# Reshaping an antibody against a cyclophilin-like protein

The surface this antibody Fv covers is a patch of beta strands and neighboring loops, mixing aromatic and charged side chains. It belongs to a cyclophilin-like domain-containing protein from Reinekea blandensis. Every structure and binding effect here is a computed estimate, not a measurement.

Target sequence: MRRPLPIFALAVSLLLAASAWTQETLVMTQPQHLLLQFDGQEIAIELDESATVDSLLAALPLTLTFEDYAGKEKIAHPDIQWDTADAPAGYDPSVGDLTVFAPWGNLALFYGEQSYARGLVYLGKIVRGADQVSTLDQVAQVTLVLAP

Starting antibody: VH: QVQLVQSGAEVKKPGASVKVSCKASGYTFTGSAIHWVRQAPGQGLEWMGTIIFKFDVKNYAQKFQGRVSMTRDTSTSTVYMELSSLRYEDTAVYYCARQVFARPYGDLEDSDDLGDYWGQGTLVTVSS VL: QSVLTQPASVSGSPGQSITISCTGTSSDVGFFLFLSWYQQHPGKAPKLMIYEVDNRASGVSSRFSGSKSGNTASLTISGLQAEDEADYYCFSWAENPSYVFGGGTKLTVL

In silico complex, binder last:
Amino acid sequence: MRRPLPIFALAVSLLLAASAWTQETLVMTQPQHLLLQFDGQEIAIELDESATVDSLLAALPLTLTFEDYAGKEKIAHPDIQWDTADAPAGYDPSVGDLTVFAPWGNLALFYGEQSYARGLVYLGKIVRGADQVSTLDQVAQVTLVLAP
Amino acid sequence: QVQLVQSGAEVKKPGASVKVSCKASGYTFTGSAIHWVRQAPGQGLEWMGTIIFKFDVKNYAQKFQGRVSMTRDTSTSTVYMELSSLRYEDTAVYYCARQVFARPYGDLEDSDDLGDYWGQGTLVTVSS
Amino acid sequence: QSVLTQPASVSGSPGQSITISCTGTSSDVGFFLFLSWYQQHPGKAPKLMIYEVDNRASGVSSRFSGSKSGNTASLTISGLQAEDEADYYCFSWAENPSYVFGGGTKLTVL
């Protein structure tokens, strides 16, 4: 107990701490974007803030093969240990949503309508390149990276 | 009605491998998640892994990682489980079982149209 | 690793109601939504009784019901009958697209 900090040194420490907090807070409040890159094309997805999204971020970069599923989604099967403990019980996806189906661990990017499904967890939404979703299953590999 | 029919009992020596089959009858495994489960004599049920038939995607229990392989044959609606480097403690009845979902994701079948959910079991005995 | 804990045994008399519990760790409770209950008589394959916590499988008596509260799922058998004497297992999706069985509960009908 009791390192005597000089009042001046304490004030400098608080200012540096405040600057660090301000910088960190500003960075943490900015949306992060996932980029899907393939054949000179790019889809940009604005990511949510969640433990499940953090599982995806920890695995990037990824190279995945996408395939069509049920005529309404493009899916891929990453080898990710998903943290879904605090996720809602399910989700009713919108067109352009990126999700994971927790029981199978697959990413799903919706381009068609799907009703509410238990175990479906929202990750983010397309903000650019939606017209390229139809080609995701036509390429051998898609690279997933975090935007700078 | 779905029936899951498994291959017959096997006797194996330690160090060998065994391959058990599970064939769907009256149903095509289009989106089914198929679990492999074993039960040693006098013991509870133990999950070994899951294969998602449509995608050929496999998830193995950590205990069996490196010794288990699950495969499919789409032309016969059959899944296989192969366990290698057999030990005496691998003596068990081995089951295949379908996962059921109340509101199927994608094109999974409705549970109301499904028949039997478990195969009859395959006894594998490991002895010298 | 997620663990599902069941009592080793429960007992009841014909006509009574009994409850079998299945308790998980806090890290996987939110996904008990895919929890199933299986009944197994000696020498037979397990039979699906309940799926997704509270849905009865086709052909299963309305005497069987499932529920969940917090980290605990429950199988309730009302109007207990001799043929209900069996082993009962809970089974759930766990973290990292893997699955786990509870240790099983032997139900004895006295």
């Amino acid at each position: 107990m009791r390192r005597p900090l000089p009042i001046f040194a304490l004030a400098v420490s608080l200012l540096l701490a405040a600057s660090a907090w301000t910088q960190e807070t500003l960075v943490m409040t900015q949306p992060q974007h996932l980029l899907l890159q393939f054949d000179g094309q790019e889809i940009a997805i604005e990511l949510d803030e969640s433990a499940t999204v953090d599982s995806l971020l920890a695995a990037l970069p990824l190279t995945l093969t996408f395939e069509d599923y049920a005529g309404k989604e493009k899916i891929a099967h990453p080898d990710i240990q998903w943290d879904t403990a605090d996720a809602p019980a399910g989700y009713d996806p919108s067109v352009g949503d990126l999700t994971v189906f927790a029981p199978w661990g697959n990413l799903a990017l919706f381009y068609g309508e799907q009703s509410y499904a238990r175990g479906l967890v929202y990750l983010g939404k397309i903000v650019r390149g939606a017209d390229q979703v139809s080609t995701l299953d036509q390429v051998a590999q898609v690279t997933l990276v975090l935007a700078p | 009605q779905v029936q899951l029919v498994q291959s017959g009992a096997e006797v194996k020596k330690p160090g060998a491998s065994v391959k058990v089959s599970c064939k769907a009858s009256g149903y095509t495994f289009t989106g089914s998640a198929i679990h492999w489960v074993r039960q040693a004599p006098g013991q509870g049920l133990e999950w070994m892994g899951t294969i998602i038939f449509k995608f050929d995607v496999k998830n193995y229990a950590q205990k069996f990682q490196g010794r288990v392989s699950m495969t499919r044959d789409t032309s016969t609606s059959t899944v296989y489980m192969e366990l290698s480097s057999l030990r005496y403690e691998d003596t068990a009845v081995y089951y295949c079982a379908r996962q059921v979902f109340a509101r199927p994701y994608g094109d999974l079948e409705d549970s109301d149209d499904l028949g039997d959910y478990w195969g009859q079991g395959t006894l594998v005995t490991v002895s010298s | 690793q997620s663990v599902l804990t069941q009592p080793a045994s429960v007992s009841g008399s014909p006509g009574q109601s009994i409850t079998i519990s299945c308790t998980g760790t806090s890290s996987d409770v939110g996904f008990f939504l895919f929890l199933s209950w299986y009944q197994q008589h000696p020498g037979k394959a397990p039979k699906l009784m309940i799926y997704e916590v509270d849905n009865r499988a086709s052909g299963v008596s309305s005497r069987f019901s499932g529920s969940k509260s917090g980290n605990t799922a429950s199988l309730t058998i009302s109007g207990l009958q001799a043929e209900d004497e069996a082993d009962y297992y809970c089974f759930s999706w766990a973290e990292n697209p893997s699955y786990v069985f509870g240790g099983g509960t032997k139900l004895t009908v006295l």

H: and L: mark the antibody's heavy and light chains, and residues without a prefix belong to the target. Numbering is sequential along each chain. Each mutant is built on the running best, initially the starting antibody.

## H:Y105L

In CDR-H3, H:Y105 lies against Y69, E73, F101 and W104. It hydrogen-bonds to E73 and N106 and makes a backbone hydrogen bond to Y69.

Q: Can H:Y105L be regarded as beneficial for engaging the target?

A: No, it is predicted to be detrimental. Leucine keeps only the F101 contact, probably because it lacks tyrosine's reach and hydroxyl group.

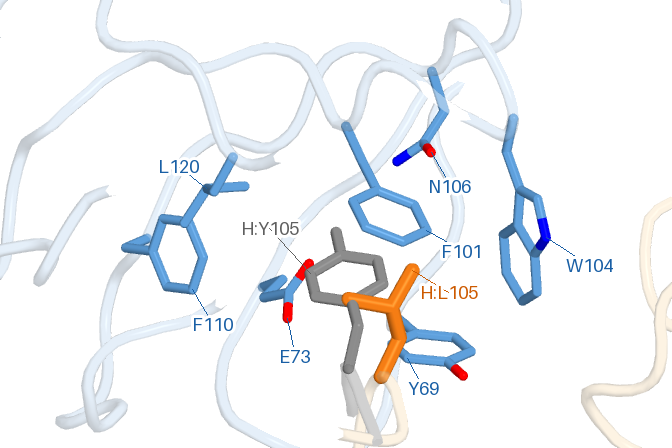
H:Y105L near Y69, E73, F101 and W104, with the old side chain gray, the new one orange and target residues blue. Only one of the repeated predictions is pictured each time, with dashes for its possible hydrogen bonds; a bond that most other predictions lack is treated as absent in the text.

## L:F31W+L:F34V

In CDR-L1, L:F31 touches T84, while L:F34 rests on P103, R118 and G119.

Q: After L:F31W+L:F34V, does the binder attach better?

A: No, it is expected to attach less well. The tryptophan finds no steady partner and the valine only grazes P103. L:L33 gains contact with P103, but the salt bridge from L:E52 to R118 and the backbone bond from H:Y105 to Y69 disappear. Valine may be too small here, though either substitution could be responsible.

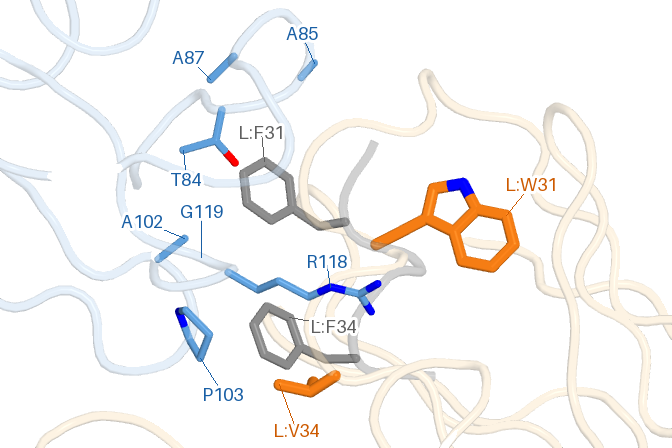
L:F31W+L:F34V beside T84, P103, R118 and G119.

## L:E52K

L:E52, in CDR-L2, forms a salt bridge with R118.

Q: How does L:E52K change affinity?

A: It is predicted to lower it sharply. The antibody can no longer be placed reliably on the target, so the new contacts are unknown. Repulsion between lysine and R118 is a plausible cause.

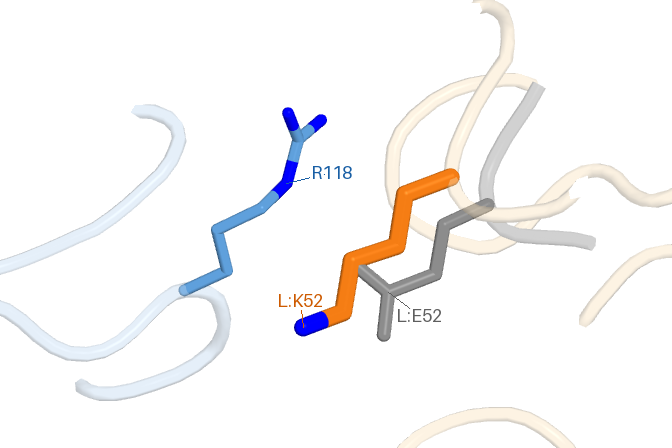
L:E52K shown with R118.

## L:S27I+L:P97S

L:S27 in CDR-L1 just brushes A85, and L:P97 in CDR-L3 lightly touches A102 and P103.

Q: What impact does L:S27I+L:P97S have on binding strength?

A: Predicted strength is essentially unaffected, and the pair is not kept. Isoleucine makes no lasting contact, while serine skims A102 through G105. Elsewhere, H:Y105 picks up L120 and L:D28 picks up A85. Both substituted positions may be too peripheral to matter much.

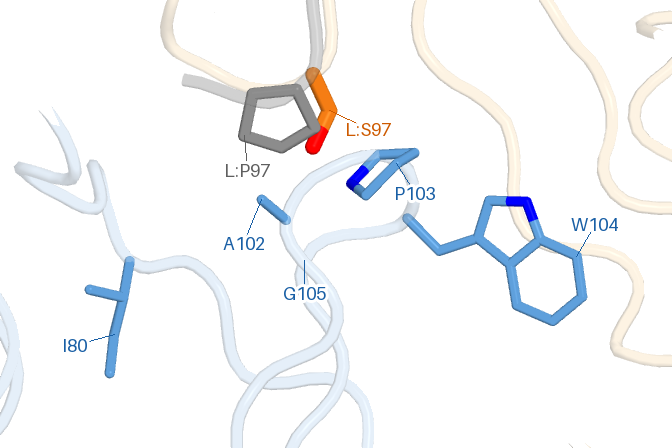
L:P97S near A102, P103, W104 and G105.

## H:I52W

H:I52, in CDR-H2, sits against W104.

Q: Does H:I52W leave binding better or worse than the running best?

A: Far worse, by prediction, with no dependable bound arrangement. The space beside W104 may fit isoleucine but be too tight for a bulky indole ring.

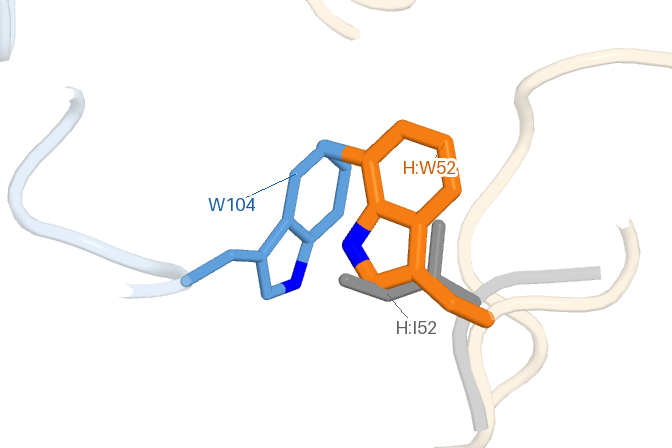
H:I52W shown with W104.

## H:F55I+H:Y105L

H:F55 in CDR-H2 spans E67, Y69, I75, H77 and W104. H:Y105 has its aromatic neighbors and its bonds to Y69, E73 and N106.

Q: True or false: with H:F55I+H:Y105L, the antibody no longer binds as well as the running best?

A: True, it is modelled to bind less well. Isoleucine loses I75 and W104, and leucine again touches only F101. Since H:Y105L is unfavorable alone, the share owed to H:F55I is unclear.

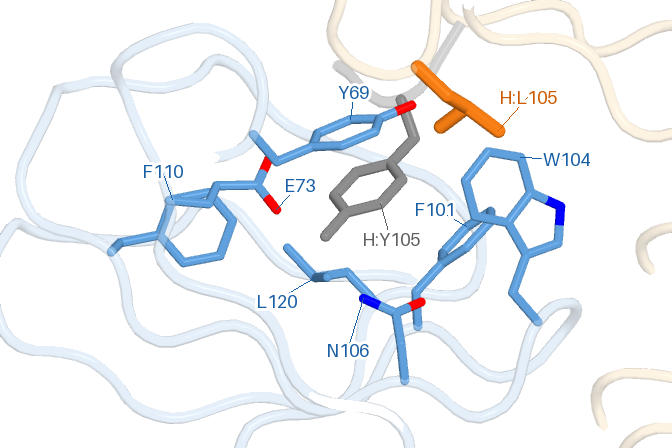
H:Y105L among Y69, E73, F101, W104 and N106.

## H:F55L+L:Y99Q

H:F55 covers the patch around I75, H77 and W104, whereas L:Y99 in CDR-L3 only grazes P103.

Q: Can H:F55L+L:Y99Q be considered beneficial?

A: No, it is predicted to be strongly detrimental, and no convincing complex emerges. Losing the broad phenylalanine contact is a likely cause, but the glutamine may contribute. The starting antibody remains the running best.

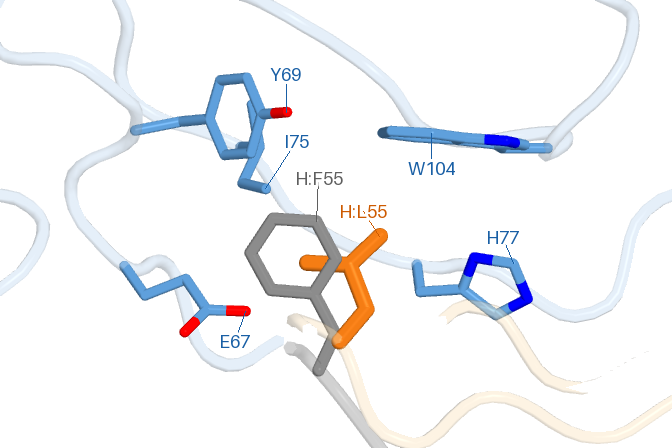
H:F55L with E67, Y69, I75, H77 and W104.

## H:K54I+H:R103Y

H:K54 in CDR-H2 leans on Y69. H:R103 in CDR-H3 has no consistent target contact.

Q: After H:K54I+H:R103Y, does the binder attach better than before?

A: Yes, it is predicted to attach far better, and this becomes the running best. H:I54 still touches Y69, while H:Y103 hydrogen-bonds to E73 and nestles against F101, Q114, A117 and L120. The antibody shifts: H:A33 meets W104, H:F55 trades E67 and Y69 for A76 and N106, and H:Y105 stops packing against Y69.

Tyrosine seems suited to this site, offering a ring to nonpolar neighbors and a hydroxyl to the acid. Still, neither substitution is tested alone.

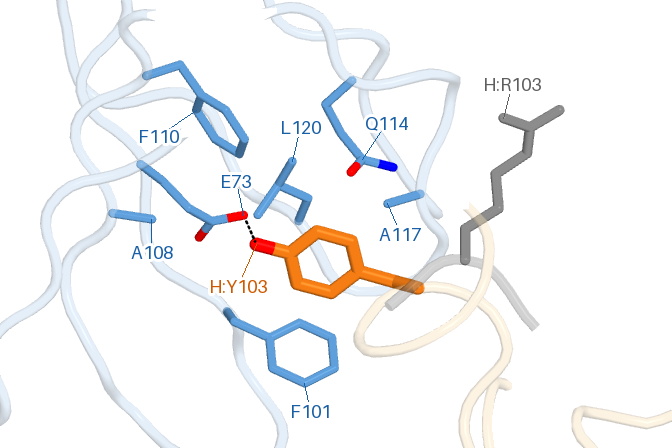
H:R103Y near E73, F101, Q114, A117 and L120, with the old binder overlaid on the new pose.

## H:P104L

In CDR-H3, H:P104 now contacts F101 and W104 and makes a backbone hydrogen bond to Y69.

Q: How does H:P104L change affinity?

A: It is expected to raise it, and the substitution is carried forward. Leucine lies against Y69 and W104, while a hydrogen bond from H:Q99 to W104 is lost. A longer side chain on a freer backbone may fit these rings better, though the contacts alone do not explain the gain.

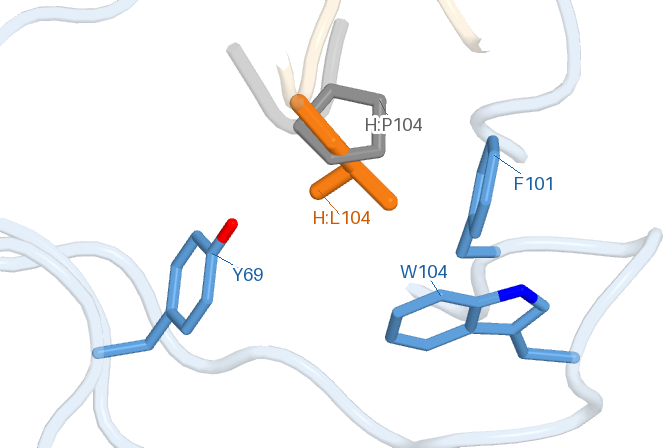
H:P104L beside Y69, F101 and W104.

## L:F34W+L:Y99W

L:F34 now touches F101, P103, R118 and G119, and L:Y99 still brushes P103.

Q: What is the impact of L:F34W+L:Y99W on binding strength?

A: Computed strength decreases. L:W34 loses F101, and L:W99 has no steady contact. H:I54 gains E67 and L:D54 forms a salt bridge with R118, but L:L33 loses its backbone bond to R118. The larger rings may unsettle the light chain's fit.

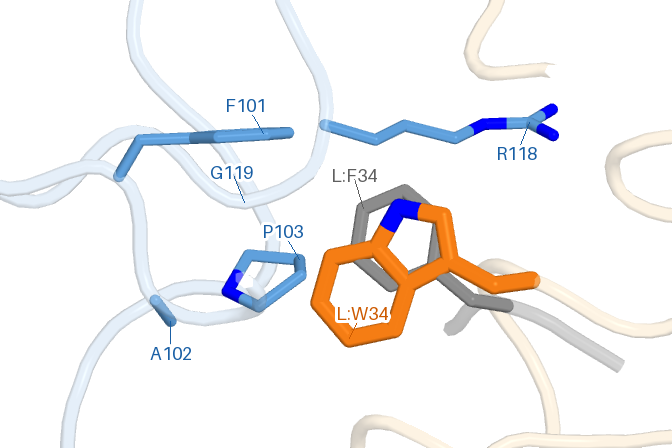
L:F34W near F101, P103, R118 and G119.

## H:F55M+L:F32S

H:F55 now rests on I75, A76, H77, W104 and N106. L:F32 in CDR-L1 scarcely reaches R118.

Q: Does H:F55M+L:F32S leave binding better or worse?

A: Much worse in the prediction. Methionine retains all those neighbors except A76, and serine makes no stable contact. R118 again gains the L:D54 salt bridge and loses the L:L33 backbone bond. A flexible chain may replace a flat ring poorly, but these modest changes do not fully explain so large a drop.

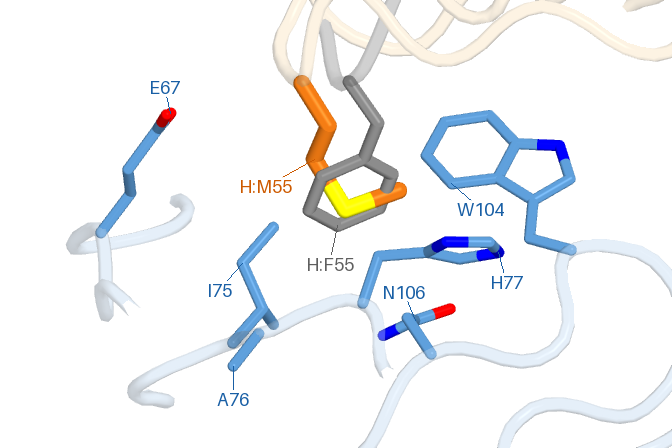
H:F55M among I75, A76, H77, W104 and N106.

## H:G31F+H:F55I+H:Y103R

H:G31 in CDR-H1 skims Y69 and W104, H:F55 covers its patch around I75, and H:Y103 bonds to E73 beside F101, Q114, A117 and L120.

Q: True or false: with H:G31F+H:F55I+H:Y103R, binding falls short of the running best?

A: True, predicted binding is far weaker. H:F31 touches Y69, but H:I55 keeps only I75 and H77. H:R103 forms a salt bridge with E73 while losing Q114 and L120. R118 gains salt bridges to L:E52 and L:D54 and loses its L:L33 backbone bond. The added charge pairs apparently cannot replace the lost packing, though no single substitution can be blamed.

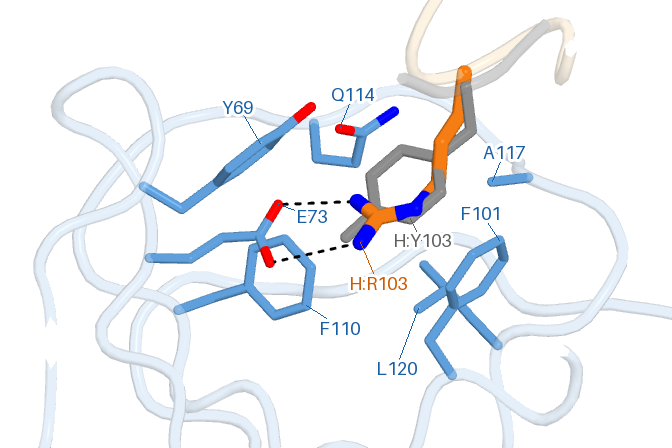
H:Y103R near E73, F101, Q114, A117 and L120.

## H:F55V+L:E95N

H:F55 contacts I75, A76, H77, W104 and N106, while L:E95 in CDR-L3 has no regular partner on the target.

Q: Can H:F55V+L:E95N be regarded as beneficial?

A: No, it is predicted to be highly detrimental. Valine reaches only H77, asparagine just brushes T84, and H:A33 loses W104. Valine is probably too short to cover this patch, although its effect is not isolated.

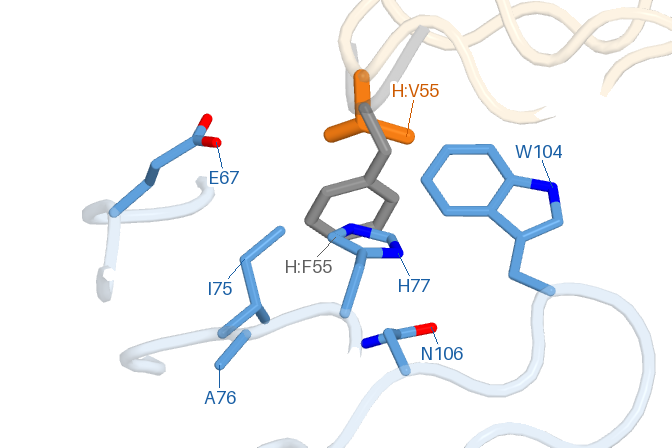
H:F55V with I75, A76, H77, W104 and N106.

## H:A33T+L:V53L+L:W93L

H:A33 in CDR-H1 touches W104, L:V53 in CDR-L2 grazes R118, and L:W93 in CDR-L3 lies on A102 and P103.

Q: After H:A33T+L:V53L+L:W93L, does the binder attach better?

A: Yes, it is modelled to attach better and becomes the running best. Threonine hydrogen-bonds to W104, L:L53 still only grazes R118, and L:L93 keeps P103. L:N96 gains a hydrogen bond to the A102 backbone, perhaps because the smaller leucine makes room. The new bonds plausibly help, but credit belongs to the set.

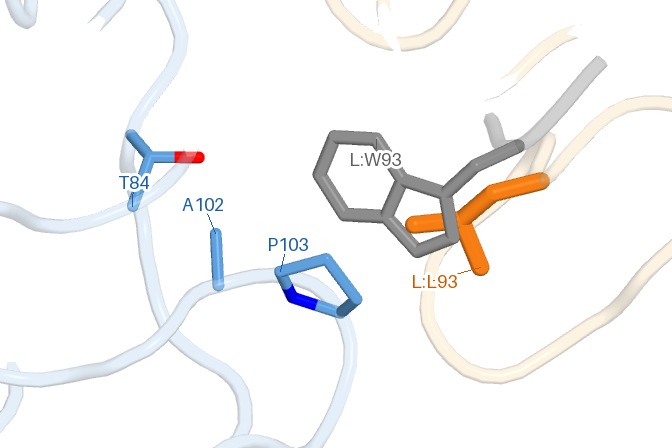
L:W93L near T84, A102 and P103.

## The overall best

The best design carries H:A33T+H:K54I+H:R103Y+H:P104L+L:V53L+L:W93L. It is predicted to bind far better than the starting antibody, with a confidently modelled interface.

Final sequence: VH: QVQLVQSGAEVKKPGASVKVSCKASGYTFTGSTIHWVRQAPGQGLEWMGTIIFIFDVKNYAQKFQGRVSMTRDTSTSTVYMELSSLRYEDTAVYYCARQVFAYLYGDLEDSDDLGDYWGQGTLVTVSS VL: QSVLTQPASVSGSPGQSITISCTGTSSDVGFFLFLSWYQQHPGKAPKLMIYELDNRASGVSSRFSGSKSGNTASLTISGLQAEDEADYYCFSLAENPSYVFGGGTKLTVL

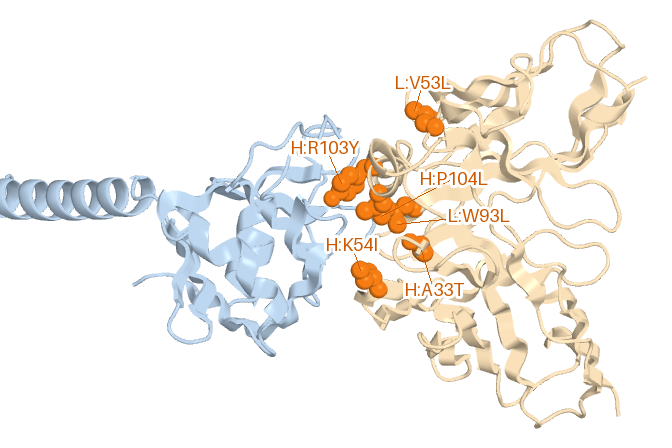
The final complex, with the target pale blue, the binder pale orange and side chains that differ from the start as orange spheres.

## What this target wants

The predictions favor close nonpolar packing around Y69, F101, P103 and W104, supported by well-placed hydrogen bonds. In CDR-H3, H:Y103 covers F101, F110 and L120 while bonding to E73, H:L104 lies against Y69, F101 and W104, and H:F101 adds contact with P103. Tyrosine beats leucine at H:105 in the starting pose, though it is not among the final contacts.

In CDR-H2, they favor aliphatic H:I52 and H:I54 beside W104, and the flat ring of H:F55 across I75 through H77. Every mutant replacing that ring fares worse, although each carries other substitutions too.

On the light chain, the favored design places L:F34 against P103 and R118 and keeps acidic residues near that arginine, with L:E52 finally making a backbone hydrogen bond and L:D54 the salt bridge. Small polar side chains, H:T33 and L:N96, bond to W104 and the A102 backbone.

The predictions argue against lysine at L:52, tryptophan at H:52 and, less directly, shrinking or enlarging L:F34. They also caution against trading fitted aromatic rings for extra salt bridges.